How do you fit a protein against a surface that mixes lysines and arginines with acidic side chains and small, uncharged residues? That was the problem posed by the helices and loops of this site, on a rhodanese domain-containing protein from Microbotryomycetes.

The target sequence: MAQQPEETPWHAAFPTPSRSLADSSLATISAEELRKKVEEQSDMFKRDFLVVDVRRTDFEDAFIKGAVNLPAHSFYPTLPSLLPILSRYRAVIFHCQSSSGRGPRCAGWYQDALDEANISKEQSQAVVLTGGIKAWVKAYGDDENVTVKLGDNGRKM

The starting binder, a 124-residue nanobody: EVQLLESGGGEVQPGGSLRLSCAASGFTFSNADMSWYRQAPGKQREWVSIIMSDGGTFYAESVKGRFTISRDNAKNTLYLQMSSLRAEDTAVYYCARDKNYDDDDDWYYPYDYWGQGTLVTVKP

The two are predicted to dock like this:
């Protein structure tokens, strides 16, 4: 029997990040700018940026080539373990479906963690992909140089 | 029952303007990401523009600077203002509610839903 959802959001147990898109305190990148980075830095072993896709149940259809999937719902509690890994990238670029909720929240948590650890923005910085995967797929969903389609077991065969 | 009813199509000279409307019902319009698609004769349906529930707008490269998408949540209506129209803009234009999932899957639309379309003809 389906129950009407309770009003408690998934992030209620976690602190509010100190930064947001609403007050312009988070860095952003456009889909066009990110597309260039993905193409120019095609060698994933040498990239100085990492795309973090925070989708969970809606992680379907496609994702940005080279992205890792770290669901938003477990991002905050695992962040202490992730920080040493992620902070090796000059830009850690977060997105969700539309980049209006989950993506900016995770980016805010990441930037707060960097600040708390005294990691400078020259070393690593949280960035939000505007428009999320939805805008990306509409523009570049058929471009195999920058997009991976999930219909083939999540990788191009 | 979901309904998307497009209107405002017609014939126009090159360089002209048209405004398309899409009346929506049967769902919470303000929560939806809404798109325009078009299909020219003999071609595949192509995406034109999207306006997200938070107001963010994005455009196909072929229409940037010429088309403006907007919404009126009080009237449950999606709009496409088209200007500087060209012959290659001739197509049936479809209003669409994009599939969407919220953070906990509480408010999701499991598939894209299209209206019946409205024809725009730009004379040669």
């Amino acid at each position: 029997m389906a129950q009407q959802p309770e009003e408690t959001p998934w992030h209620a147990a976690f602190p509010t990040p100190s930064r947001s898109l609403a007050d312009s305190s988070l860095a952003t990148i456009s889909a066009e700018e990110l597309r260039k980075k993905v193409e120019e830095q095609s060698d994933m072993f040498k990239r100085d940026f990492l795309v973090v896709d925070v989708r969970r149940t809606d992680f379907e259809d496609a994702f940005i080539k080279g992205a890792v999937n770290l669901p938003a719902h477990s991002f905050y509690p695992t962040l202490p373990s992730l920080l040493p890994i992620l902070s090796r990238y000059r830009a850690v670029i977060f997105h969700c479906q539309s980049s209006s909720g989950r993506g900016p929240r995770c980016a805010g948590w990441y930037q707060d963690a960097l600040d708390e650890a005294n990691i400078s923005k020259e070393q690593s910085q949280a960035v939000v992909l505007t428009g999320g995967i939805k805008a990306w797929v509409k523009a570049y969903g058929d471009d195999e140089n920058v997009t991976v389609k999930l219909g083939d077991n999540g990788r191009k065969m | 029952e979901v309904q998307l009813l497009e209107s405002g199509g017609g014939e126009v000279q090159p360089g002209g303007s048209l405004r398309l409307s899409c009346a929506a019902s049967g769902f919470t319009f303000s929560n939806a990401d809404m798109s325009w698609y078009r299909q020219a004769p003999g071609k595949q349906r192509e995406w034109v523009s999207i306006i997200m529930s938070d107001g963010g707008t994005f455009y196909a490269e072929s229409v940037k600077g010429r088309f403006t998408i907007s919404r009126d949540n009080a009237k449950n209506t999606l709009y496409l203002q088209m200007s500087s129209l060209r012959a290659e803009d001739t197509a049936v234009y479809y209003c669409a509610r994009d599939k969407n999932y919220d953070d906990d899957d509480d408010w999701y639309y499991p598939y894209d839903y299209w209206g019946q379309g409205t024809l725009v003809t730009v004379k040669p």

Numbering runs sequentially along each chain, without an antibody scheme. Every structure was modelled, and every binding outcome was a prediction from those models, never a measurement.

At the outset, binder D33, Y37, W47, I50, M52 and D98 gathered around target K134 and K138, while CDR3 reached across to the target's loops. Each trial was made on the best design so far, the incumbent, and compared with it.

Bottom line on trial 1, F58W, D103P and D104S: poorer predicted binding. Binder F58 had rested against target T130, G131 and A135, while D103 only grazed the target. Binder D104 had touched target W10, salt-bridged R56 and hydrogen-bonded H73. The variant could not be placed reliably, so losing that charge was only one possible cause.

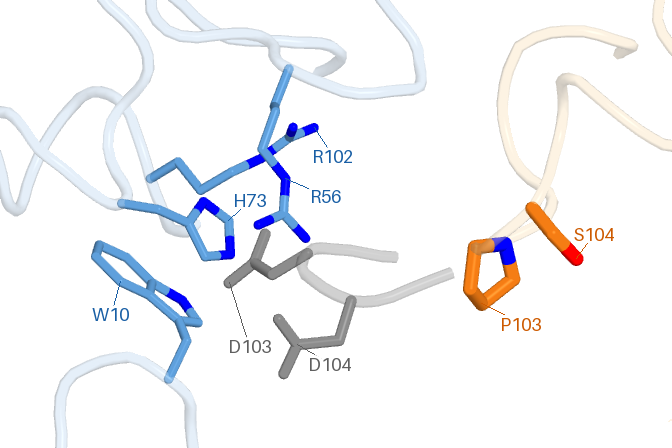
D103P and D104S near target W10, R56, H73 and R102, with old side chains gray, new ones orange and target residues blue. These views use one predicted model apiece and draw its polar contacts as dashes; only those that persist from model to model count as bonds in the text.

For trial 2, D105Y and W107Y, the computed binding call was an improvement. Neither CDR3 position had held a steady contact. Now binder Y105 lay against target E7, T8 and P9 and hydrogen-bonded the E7 backbone, and binder Y107 also hydrogen-bonded E7. The pose shifted: binder Y101 traded packing on target E60 for R102, and binder D103 reached target W10 and G101. Tyrosine's ring and hydroxyl plausibly suited this loop, though neither substitution was tested alone. Both were carried forward.

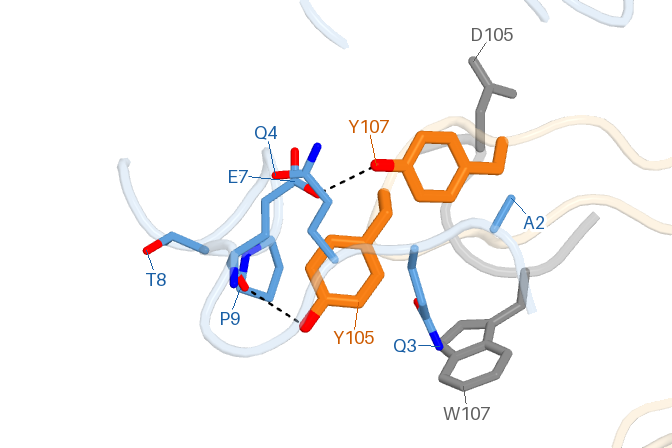
D105Y and W107Y beside target Q3, E7, T8 and P9.

Trial 3, D98W, Y105Q and Y107T, was predicted to be highly detrimental to binding. It removed both new tyrosines, along with the binder aspartate that touched target K134 and salt-bridged K138. No dependable pose emerged, and the blame could not be divided.

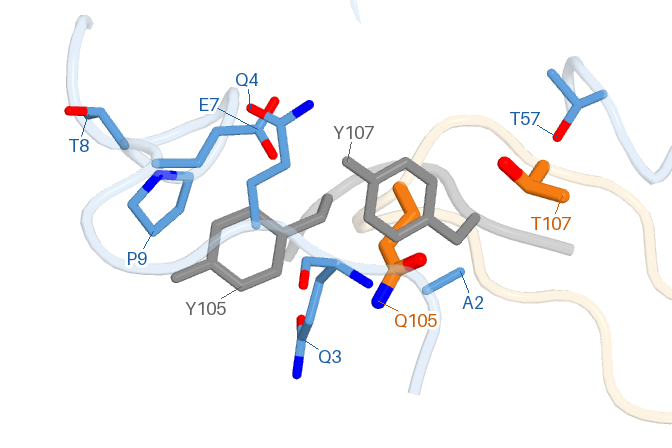
Y105Q and Y107T overlaid on the earlier pose, near target E7, T8, P9 and T57.

Bottom line on trial 4, M52F and Y101N: much poorer predicted binding. Binder M52, in CDR2, had fitted against target G131 and K134, and binder Y101, in CDR3, against target D58 and R102. A rigid ring might have crowded the first site, or a small amide underfilled the second, but there was no trustworthy pose to check.

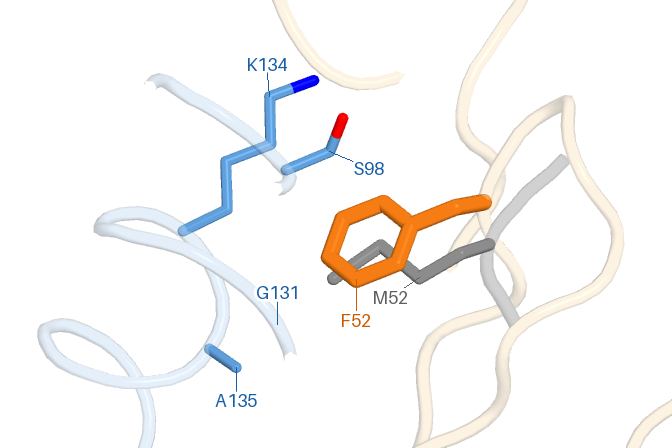
M52F among target S98, G131, K134 and A135.

For trial 5, F58I alone, the computed call was greatly weakened binding. This CDR2 phenylalanine had covered target G131 and A135. Such small residues let a flat ring approach closely, and branched isoleucine presumably fitted less well, although its placement remained uncertain.

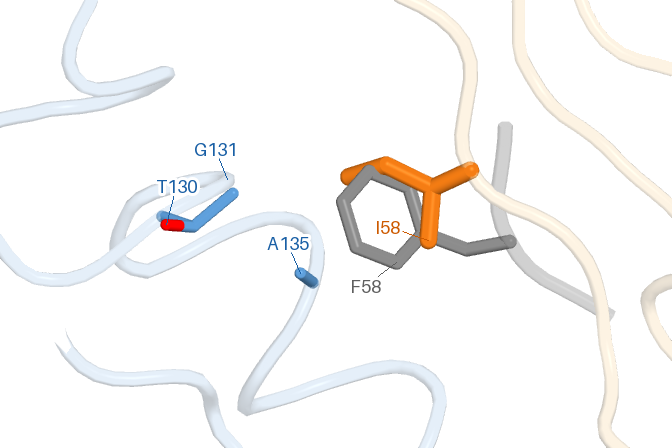
F58I beside target T130, G131 and A135.

Trial 6, Y101D, was expected to harm binding severely. The binder's ring had lain against target D58 and R102. The variant found no convincing pose, but exchanging that broad surface for a negative charge near D58 was a plausible cause.

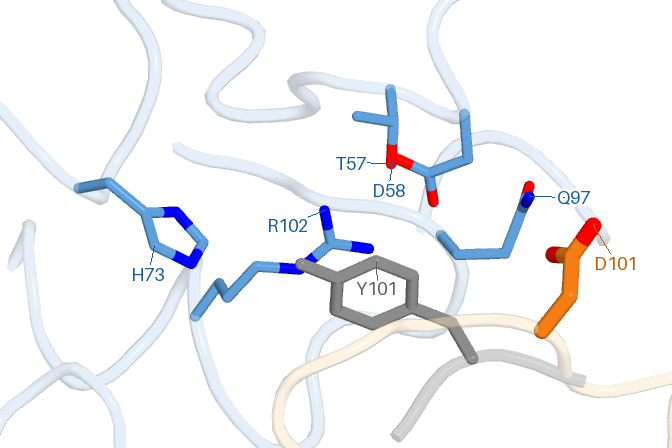
Y101D near target T57, D58, Q97 and R102.

Bottom line on trial 7, S53R: improved predicted binding. The CDR2 serine had no stable partner, and the arginine sat near target K134, a like charge that would ordinarily repel it. The contacts did not explain the gain. R53 joined the incumbent.

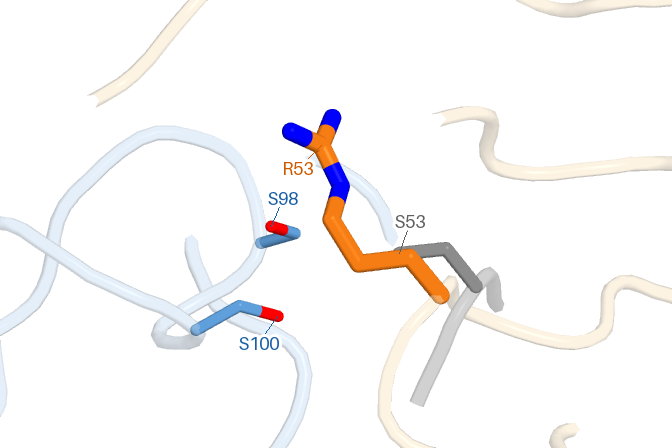
S53R with target S98 and S100.

Trial 8 repeated Y101D on this new incumbent, and the computed call was far weaker binding. This time there was a pose to inspect: in place of the ring's packing, binder D101 sat near target D58 and E60, suggesting repulsion. The binder shifted, and its D103 lost target W10 and G101. New salt bridges, from binder K99 to target E60 and binder D102 to target R102, evidently did not compensate.

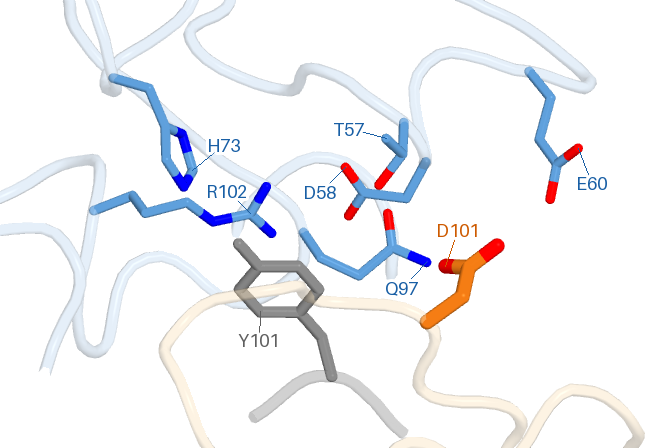
Y101D among target D58, E60, Q97 and R102.

Trial 9, D104I, was predicted to be detrimental to binding. By now, binder D104 touched target P9, shared a backbone hydrogen bond with W10 and hydrogen-bonded H11. Isoleucine kept the first two contacts and lost the third, so the polar side chain probably mattered.

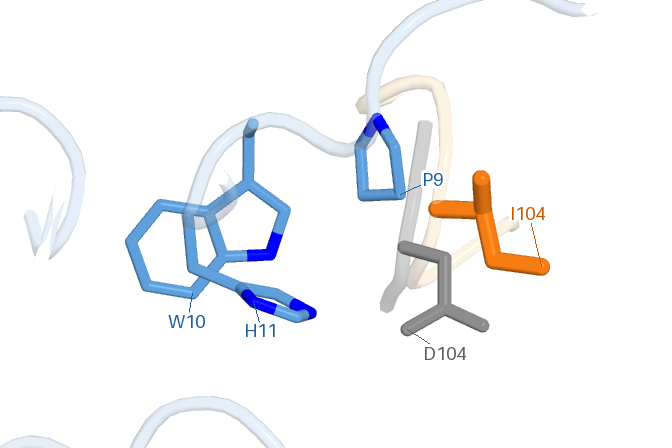
D104I beside target P9, W10 and H11.

Bottom line on trial 10, D98Y: much poorer predicted binding. The binder's aspartate, near the base of CDR3, had touched target K134 and paired with K138. Tyrosine added bulk and removed the charge, and without a reliable pose either could have been responsible.

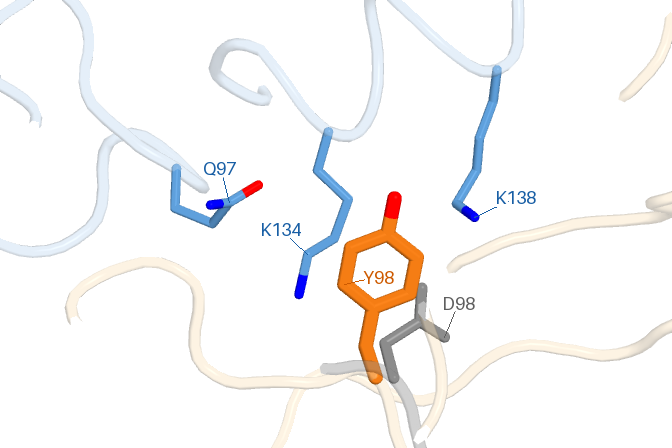
D98Y overlaid on the earlier pose, near target Q97, K134 and K138.

For trial 11, G56N, D98E and Y107W, the computed call was improved binding. Binder N56 brushed target T130, where glycine had made no lasting contact. Binder E98 kept the salt bridge to target K138 but no longer leaned on K134. Position 107, back to tryptophan, left target Q3 and just grazed T57. Elsewhere, binder Y101 moved from target D58 and R102 to rest on Q97 and hydrogen-bond S98. Binder D103 gained a hydrogen bond to target S100, while binder I50 lost target K138. The benefit may have come from this rearrangement, but no single substitution could be credited. All three were carried forward.

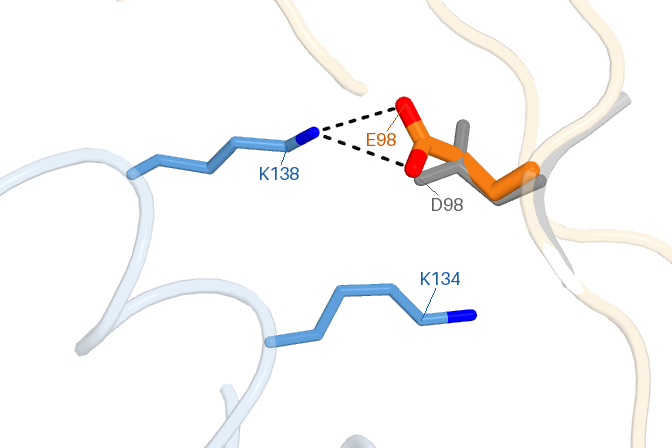
D98E with target K134 and K138.

Trial 12, F58G and Y101D, was expected to be very damaging to binding. It stripped two rings from the binder, one covering target T130, G131 and A135, the other engaging target Q97 and S98. The variant could not be positioned with confidence, echoing earlier substitutions at both sites.

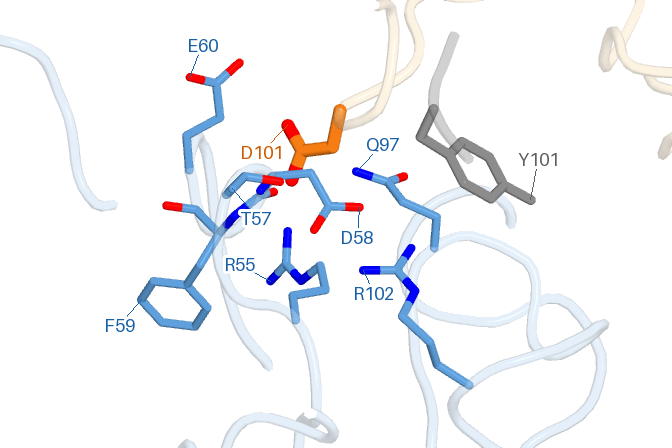
Y101D overlaid on the earlier pose, near target D58, E60, Q97 and R102.

Bottom line on trial 13, Y101Q and Y108K: far poorer predicted binding. Binder Q101 gave up target Q97 and S98 and scarcely reached D58 and E60. Binder Y108 had covered those two acids and hydrogen-bonded E60, whereas lysine, despite its complementary charge, only brushed target M1. The pose shifted, and binder D103 lost target W10, S100 and G101. Again, new salt bridges elsewhere apparently fell short.

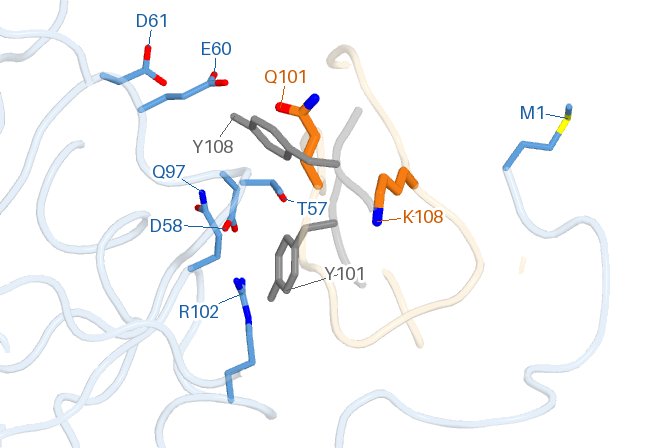
Y101Q and Y108K with target M1, D58, E60 and Q97.

For trial 14, Y101D and Y105S, the computed call was sharply weakened binding. Binder D101 left target Q97 and S98 for the like charges of D58 and E60, and binder S105 kept none of tyrosine's hold on target E7, T8 and P9. The pose moved, costing binder D103 its hydrogen bonds to target W10 and S100. Repulsion and lost packing may both have contributed.

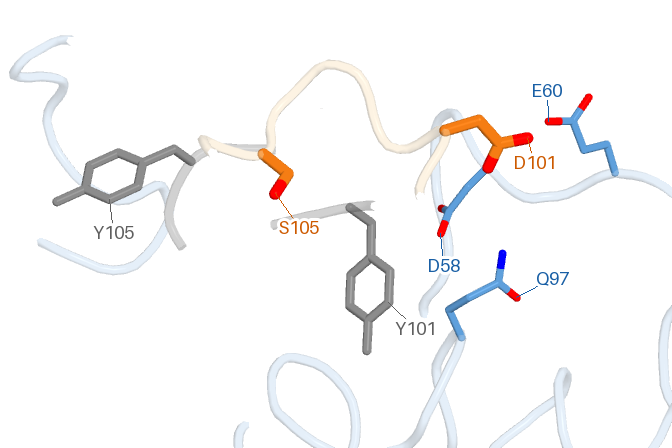
Y101D and Y105S, with the old binder overlaid on the new pose, and target D58, E60 and Q97.

Trial 15, E98Q, was predicted to be strongly detrimental to binding. Glutamine has nearly the shape of glutamate without the charge, and the binder's salt bridge to target K138 gave way to glancing contact with K134 and K138. Since both acids had formed that bridge, and neutral tyrosine had also fared badly, charge was the likeliest requirement.

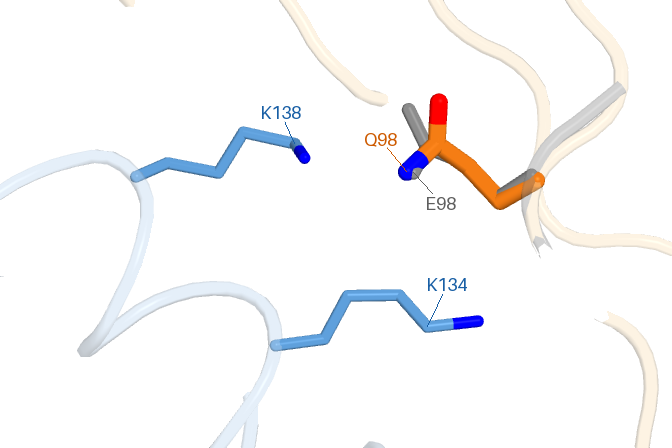
E98Q beside target K134 and K138.

The best design overall came from trial 11. It differed from the start by S53R, G56N, D98E and D105Y, and had far better predicted binding, with a confidently modelled interface.

Its sequence: EVQLLESGGGEVQPGGSLRLSCAASGFTFSNADMSWYRQAPGKQREWVSIIMRDGNTFYAESVKGRFTISRDNAKNTLYLQMSSLRAEDTAVYYCAREKNYDDDYDWYYPYDYWGQGTLVTVKP

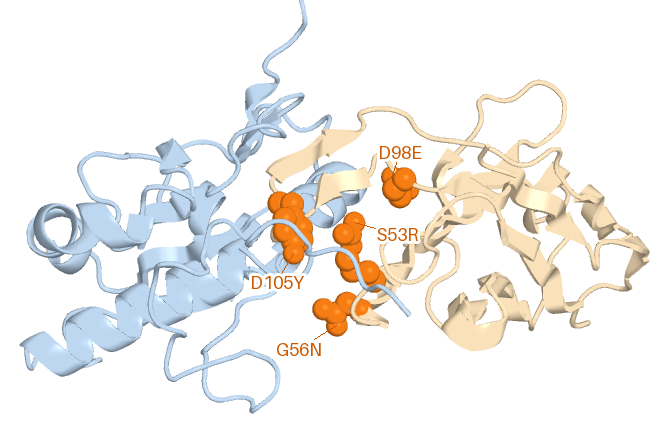
The whole final complex, with the target pale blue, the binder pale orange and side chains that differ from the start as orange spheres.

So what did this target want? The predictions favored an acid at binder position 98 facing target K138, a phenylalanine at 58 over target G131 and A135, and a tyrosine at 101 against target Q97 and S98. Along the target's N-terminal loop, they favored a hydrogen-bonding aspartate at binder 104. Binder Y105 and Y108 also looked useful, though these were tested only in combinations, and R53 helped for no evident reason. Binder D33, K99, D103 and D106 supplied further modelled salt bridges, to target K134, D61, R102 and R56 respectively.

The predictions argued against neutralizing binder position 98, replacing the packed rings with smaller side chains, or putting an acid at 101 near target D58 and E60, even when new salt bridges appeared elsewhere.